# A nanobody against a DUF6894 domain-containing protein from Bradyrhizobium

Target sequence, possibly one domain of the protein: MGRYYFHIRLREQLITDLEGSDFCDLAAARLEALAAARHILADAIRSGNENIPDAFVLADSEGRELESVPLASVLPDRLKH

Starting nanobody (VHH): QVQLVESGGGLVQPGGSLRLSCAASGFDFLYYIPYWVRQAPGKGPEWLSHMPGGRNLIKYTDSVKGRFTISRDNAKNTLYLQMNSLKPDDTAVYYCVARPMNQPELQYWGQGTQVTVSS

Residues are numbered sequentially along each chain, not by an antibody scheme. Every structure and outcome here came from prediction, and binding was never measured.

The site combined hydrophobic side chains with several acidic ones. In the binder's CDR1, L30 lay against target I40 and P53, and Y31 against target I8, L10, I15 and P53. In CDR2, H50 hydrogen-bonded to target E19, while R55 packed against target F6, E32 and F56, formed a salt bridge with target D17 and hydrogen-bonded to target S21. In CDR3, M101 met target I8, I15 and D17, N102 touched target I15, and P104 rested on target L18. Framework N74 hydrogen-bonded to target D43.

## 1. R55H+M101Y+N102F

For R55H+M101Y+N102F, predicted affinity was sharply down from the starting design, which was retained. The candidate could not be placed reliably on the target. Histidine lacks arginine's reach and dependable charge, so the salt bridge to target D17 may have suffered, but the new CDR3 rings could also have been responsible.

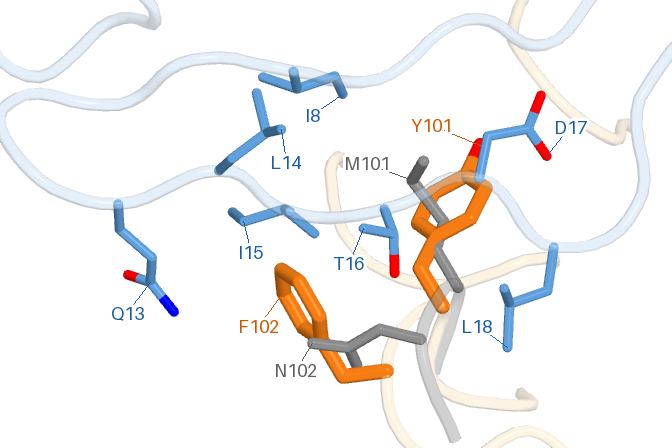
M101Y+N102F laid onto the earlier pose near target I8, I15 and D17, with old side chains gray, new ones orange and target residues blue. The close-ups each come from a single predicted structure, whose polar contacts are dashed; the description keeps to bonds found in a majority of the models.

## 2. G54F+M101V+N102V

With G54F+M101V+N102V, binding was expected to fall far below that of the starting design, and the edits were dropped. No dependable complex emerged. Binder G54 had only grazed target A36, I40 and F56, perhaps leaving too little room for a ring, and valine would not reach as far as binder M101.

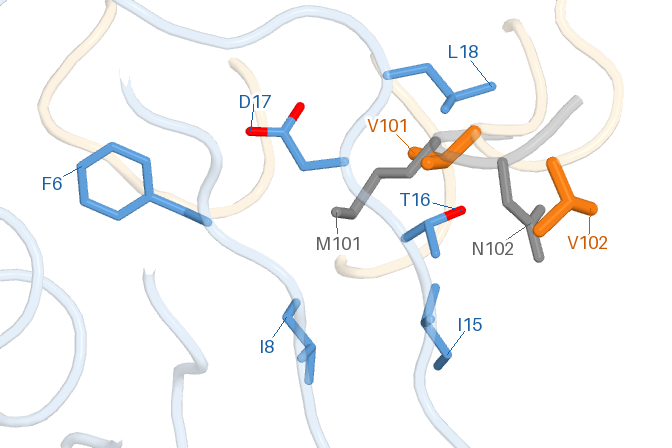
M101V+N102V superimposed on the earlier pose, beside target I8, I15 and D17.

## 3. L30T+R55W+M101L

The L30T+R55W+M101L candidate was predicted to bind far less avidly than the starting design, which stayed in place. Its position on the target was uncertain. Tryptophan removed the charge that had paired with target D17, and threonine offered less hydrophobic surface to target I40 and P53, though no edit could be blamed individually.

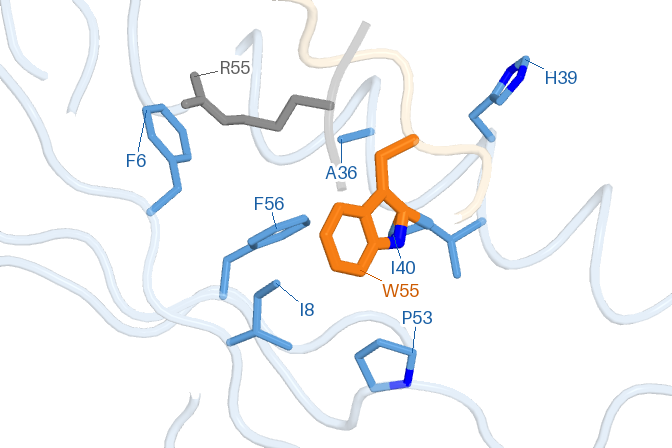
R55W with target F6, A36, H39, I40 and F56.

## 4. G54A+N102D+P104E

Predicted affinity for G54A+N102D+P104E was improved, making this the best design so far. The new methyl group of A54 packed against target F56, and D102 touched target T16 as well as I15. E104 kept little of proline's contact with target L18.

Elsewhere, binder H50 gained packing against target E19, binder Y31 left target L10, and binder K59 approached the like-charged target R3. Filling a small gap beside target F56 plausibly helped, but the edits were not separated.

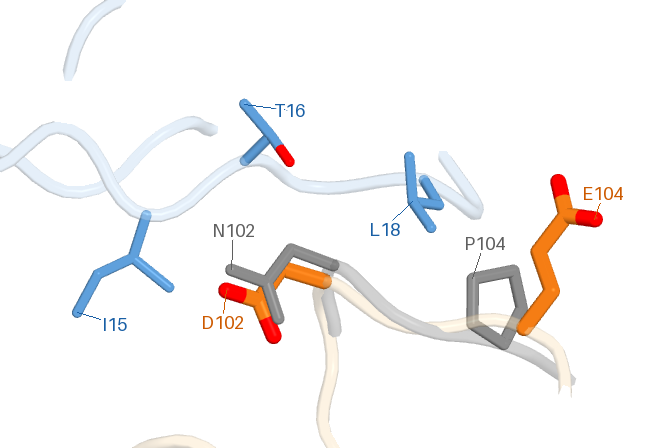
N102D+P104E beside target I15, T16 and L18.

## 5. N56E

For N56E, computed affinity was down from the best design so far, and the edit was discarded. Glutamate preserved asparagine's packing and hydrogen bond with target H39 and added a backbone hydrogen bond to target E32. However, binder R55 stopped packing against that residue. This loss, or an extra negative charge near an acidic side chain, may have outweighed the new bond.

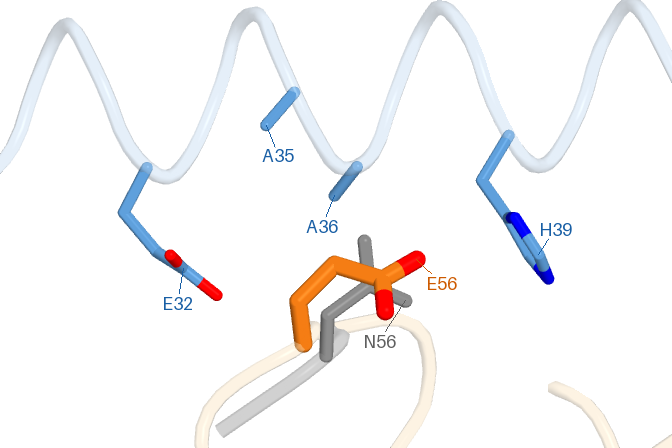
N56E with target E32, A35, A36 and H39.

## 6. Y31N+I33P+D102T

Once Y31N+I33P+D102T was introduced, binding was expected to decrease greatly, so candidate 4 remained the best design so far. No reliable binding arrangement was found. Asparagine removed the ring that had covered target I8, I15 and P53, and proline may have distorted the CDR1 backbone.

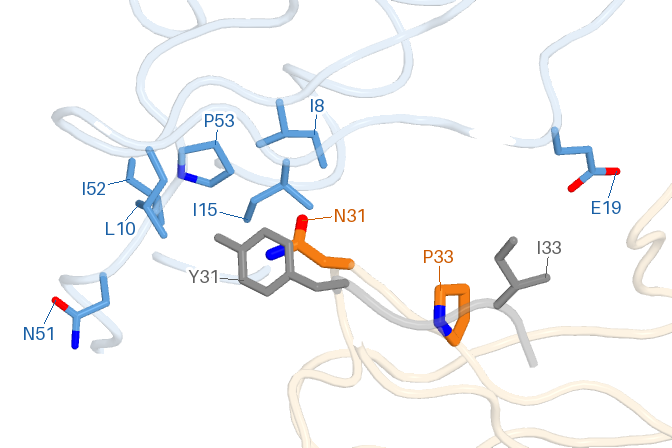
Y31N+I33P laid onto the earlier pose near target I8, I15, E19 and P53.

## 7. Y31F+L57M+M101F

The Y31F+L57M+M101F candidate was predicted to bind much less avidly than candidate 4 and was set aside. Its contacts could not be assigned with confidence. Binder M101 had fitted against target I8, I15 and D17 while its backbone hydrogen-bonded to that of target L18. A rigid ring might have upset this fit, although the other edits may have contributed.

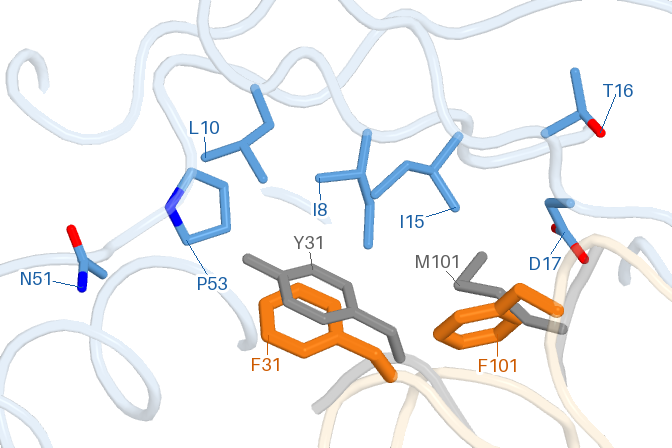
Y31F+M101F overlaid on the earlier pose, with target I8, I15, D17 and P53.

## 8. P34L

Modelled affinity for P34L was improved, and the edit joined those of candidate 4 in the best design so far. Neither proline nor leucine made lasting contact with the target. Yet binder I33 now packed against target E19, and binder R99 formed a salt bridge with the same glutamate. The benefit was presumably indirect: replacing proline frees the backbone and can change internal packing, which may have repositioned these side chains.

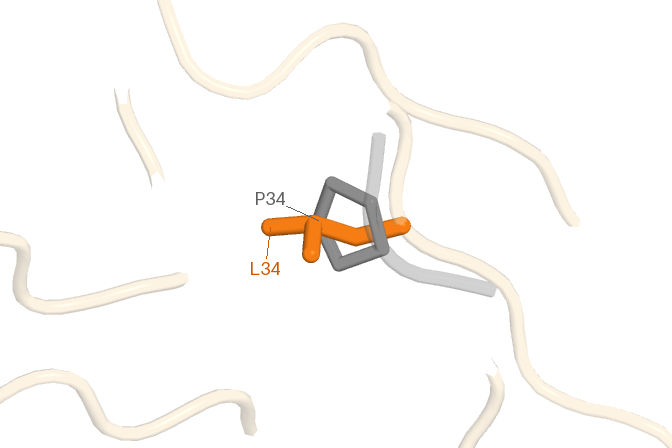
P34L, with no target residue near enough to be drawn.

## 9. M101Y

For M101Y, predicted affinity was steeply down from candidate 8, so methionine stayed. Tyrosine still met target I8, I15 and D17, and added contact with target T16 and a hydrogen bond to the backbone of target F6. But the backbone pairing with target L18 disappeared, as did the packing of binder R55 against target E32. The bulkier residue seemed to gain its contacts at the expense of more valuable ones.

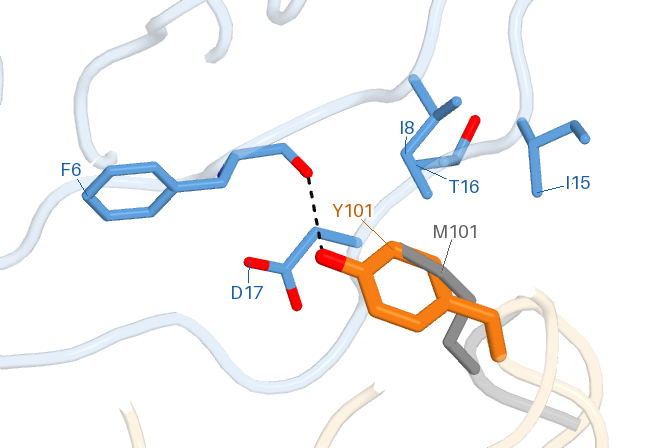
M101Y among target F6, I8, I15, T16 and D17.

## 10. A54L

With A54L, binding was expected to decrease relative to candidate 8, and alanine was kept. Leucine reached target I8 in addition to F56, but neighbouring binder R55 lost its salt bridge with target D17 and its packing against target E32. The hydrophobic patch apparently could not take a larger group here without disturbing the arginine.

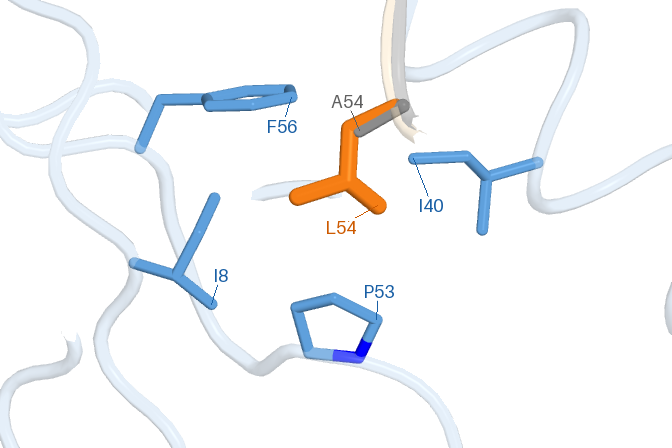
A54L beside target I8, I40, P53 and F56.

## 11. G53I+D102N+E104P

The G53I+D102N+E104P candidate was predicted to bind far less avidly than candidate 8 and went no further. The CDR3 reversions restored the original contacts with target I15 and L18, giving up target T16. Binder I53 reached target I8 and F56, where glycine had made no stable contact. Meanwhile binder A54 shifted from target F56 to E32, and binder R55 lost target F6 and the bridge to target D17. Added bulk had probably displaced CDR2, though the reversions may also have mattered.

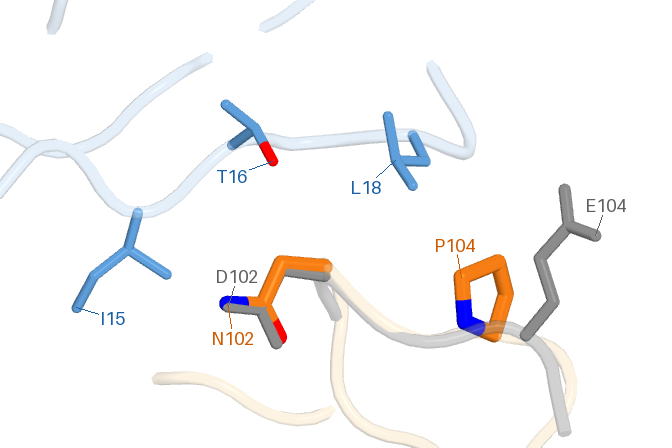
D102N+E104P beside target I15, T16 and L18.

## 12. H50K+R55H+Q103L

Predicted affinity for H50K+R55H+Q103L was compromised, leaving candidate 8 as the best design so far. K50 replaced histidine's hydrogen bond and packing at target E19 with a salt bridge, and L103, like glutamine, only brushed target L18. H55 still lay against target F6 and E32 but lacked arginine's polar links to target D17 and S21. The new ion pair apparently did not make up for the losses.

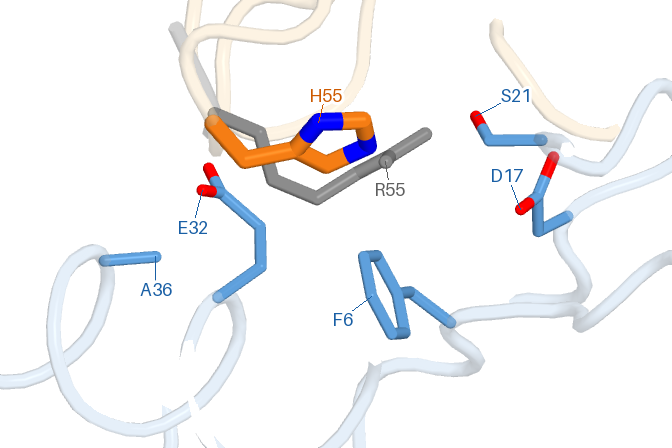
R55H with target F6, D17, S21 and E32.

## 13. L30V+Y31K+E104M

For L30V+Y31K+E104M, computed affinity was far down from candidate 8, and none of the edits was kept. V30 held target I40 but lost target P53, while K31 held target I15 but lost target I8. M104 gained packing against target L18, yet the bridge from binder R99 to target E19 broke. Thinner coverage of the hydrophobic surface and the missing ion pair were both plausible causes.

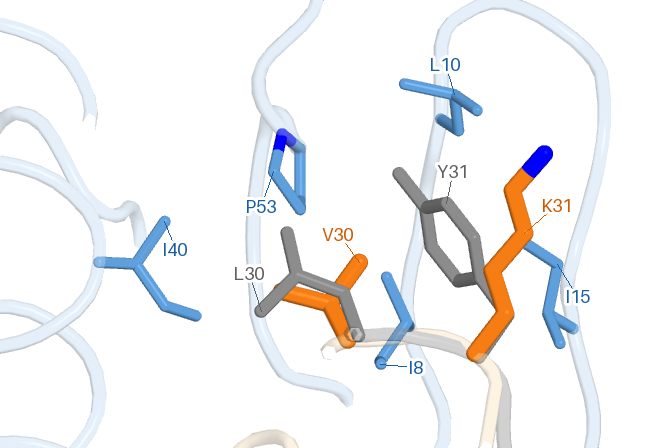
L30V+Y31K near target I8, I15, I40 and P53.

## 14. A54E+N56D+L57N

Once A54E+N56D+L57N was introduced, binding was expected to drop steeply, and candidate 8 stood. The prediction gave no trustworthy complex. Polar groups replaced the nonpolar side chains that had touched target F56 and F23, and the added carboxylates may have been repelled by target E32.

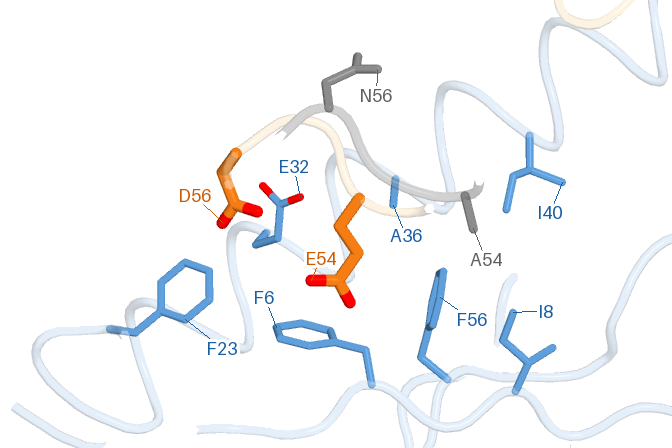
A54E+N56D laid onto the earlier pose near target F6, E32, A36 and F56.

## 15. I33K+L57Y+D102I

The I33K+L57Y+D102I candidate was predicted to bind much less avidly than candidate 8 and was not adopted. The replaced residues had packed against target E19, F23, I15 and T16. Lysine might have seemed a good partner for target E19, but the binder's placement was unresolved, and the contacts did not explain the result.

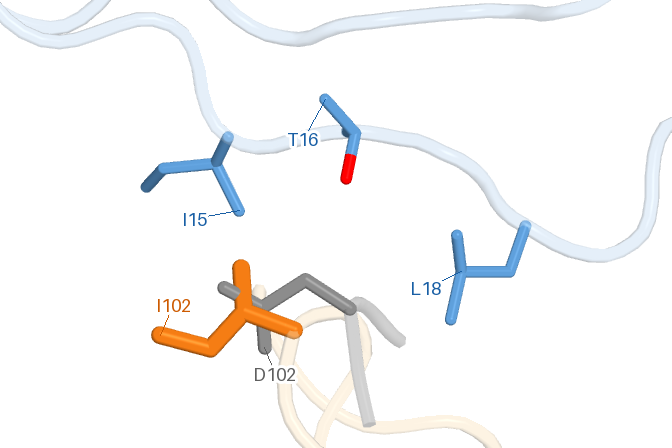
D102I superimposed on the earlier pose, beside target I15, T16 and L18.

## 16. F29M+Y32F+L57K

Modelled affinity for F29M+Y32F+L57K was improved over candidate 8, and this became the best design so far. Binder positions 29 and 32 had no persistent target contact before or after. K57 lay against target S21, whereas leucine had touched target F23. Binder Y31 regained target P53, and binder R55 added a salt bridge with target E32. Extra positive charge may have suited this acidic region, but indirect effects of the CDR1 edits were equally possible.

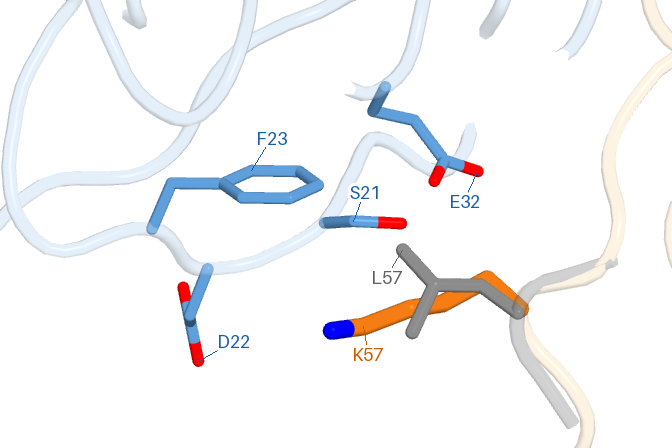
L57K with target S21, D22, F23 and E32.

## 17. L30F+Y31S+I33M

For L30F+Y31S+I33M, predicted affinity was sharply down from candidate 16, which was retained. No convincing bound structure was obtained. Serine was probably too small and polar to cover target I8, I15 and P53, and phenylalanine may have fitted poorly in leucine's place against target I40.

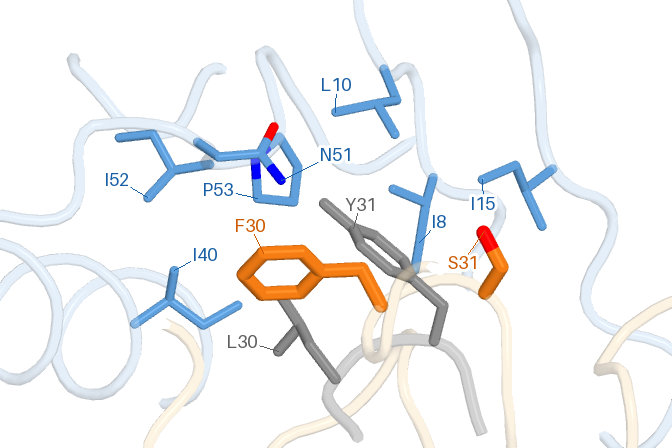
L30F+Y31S near target I8, I15, I40 and P53.

## 18. L30P+R55K+D102L

With L30P+R55K+D102L, binding was expected to decrease greatly relative to candidate 16, and the edits were rejected. The binding geometry was uncertain. Lysine kept the charge but not the broad guanidinium group with which arginine had engaged target D17, S21 and E32. Proline in CDR1 or leucine in CDR3 could also have accounted for the decline.

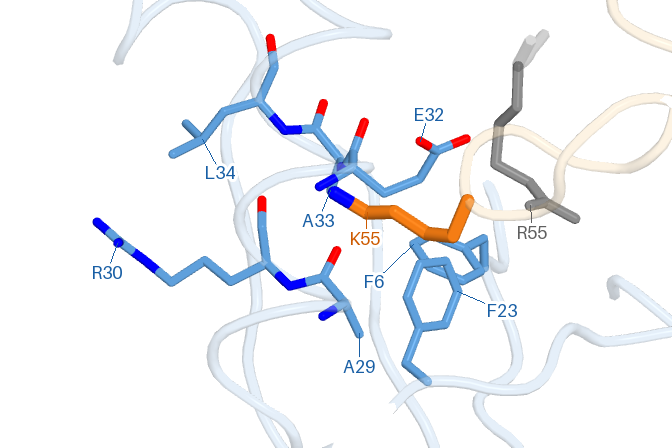
R55K overlaid on the earlier pose, with target F6, F23 and E32.

## The final design and what the target favors

Candidate 16 was the best overall, carrying F29M+Y32F+P34L+G54A+L57K+N102D+P104E. It was predicted to bind far better than the starting design, with a confidently modelled interface.

Final sequence: QVQLVESGGGLVQPGGSLRLSCAASGFDMLYFILYWVRQAPGKGPEWLSHMPGARNKIKYTDSVKGRFTISRDNAKNTLYLQMNSLKPDDTAVYYCVARPMDQEELQYWGQGTQVTVSS

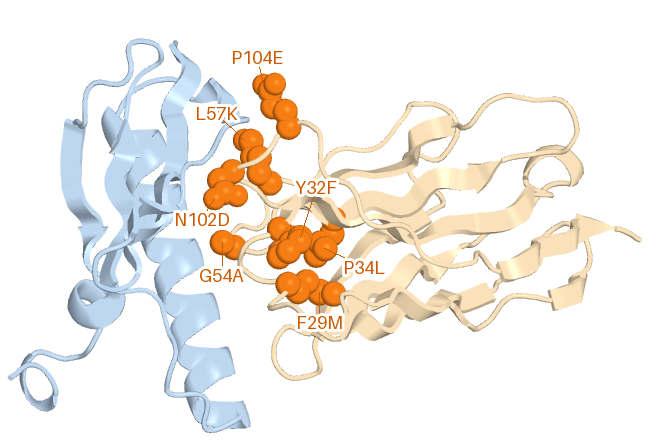
The final complex, with the target pale blue, the binder pale orange and side chains that differ from the start as orange spheres.

The predictions favor close-fitting coverage of the target's hydrophobic surface: binder L30 on target I40 and P53, aromatic Y31 on target I8, I15 and P53, and flexible M101 on target I8, I15 and D17, its backbone paired with target L18. Every candidate that altered these binder residues fared much worse, although only M101Y was tested alone.

They also favor positive charges and hydrogen-bond donors opposite the target's acids. Binder R55 appears central, bridging target D17 and E32 while contacting target F6 and S21. Binder H50 and R99 engage target E19, and binder N74 engages target D43. Around them, the preferred design has a small alanine at 54 against target F56, lysine at 57 by target S21, and aspartate at 102 on target I15 and T16, each introduced alongside other edits. Leucine at binder position 34 helps without steadily touching the target.

The predictions argue against bulk at binder positions 53 and 54, acid at 56, rings at 101, and replacing Y31 or R55. Above all, they disfavor new contacts that come at the cost of those made by binder R55.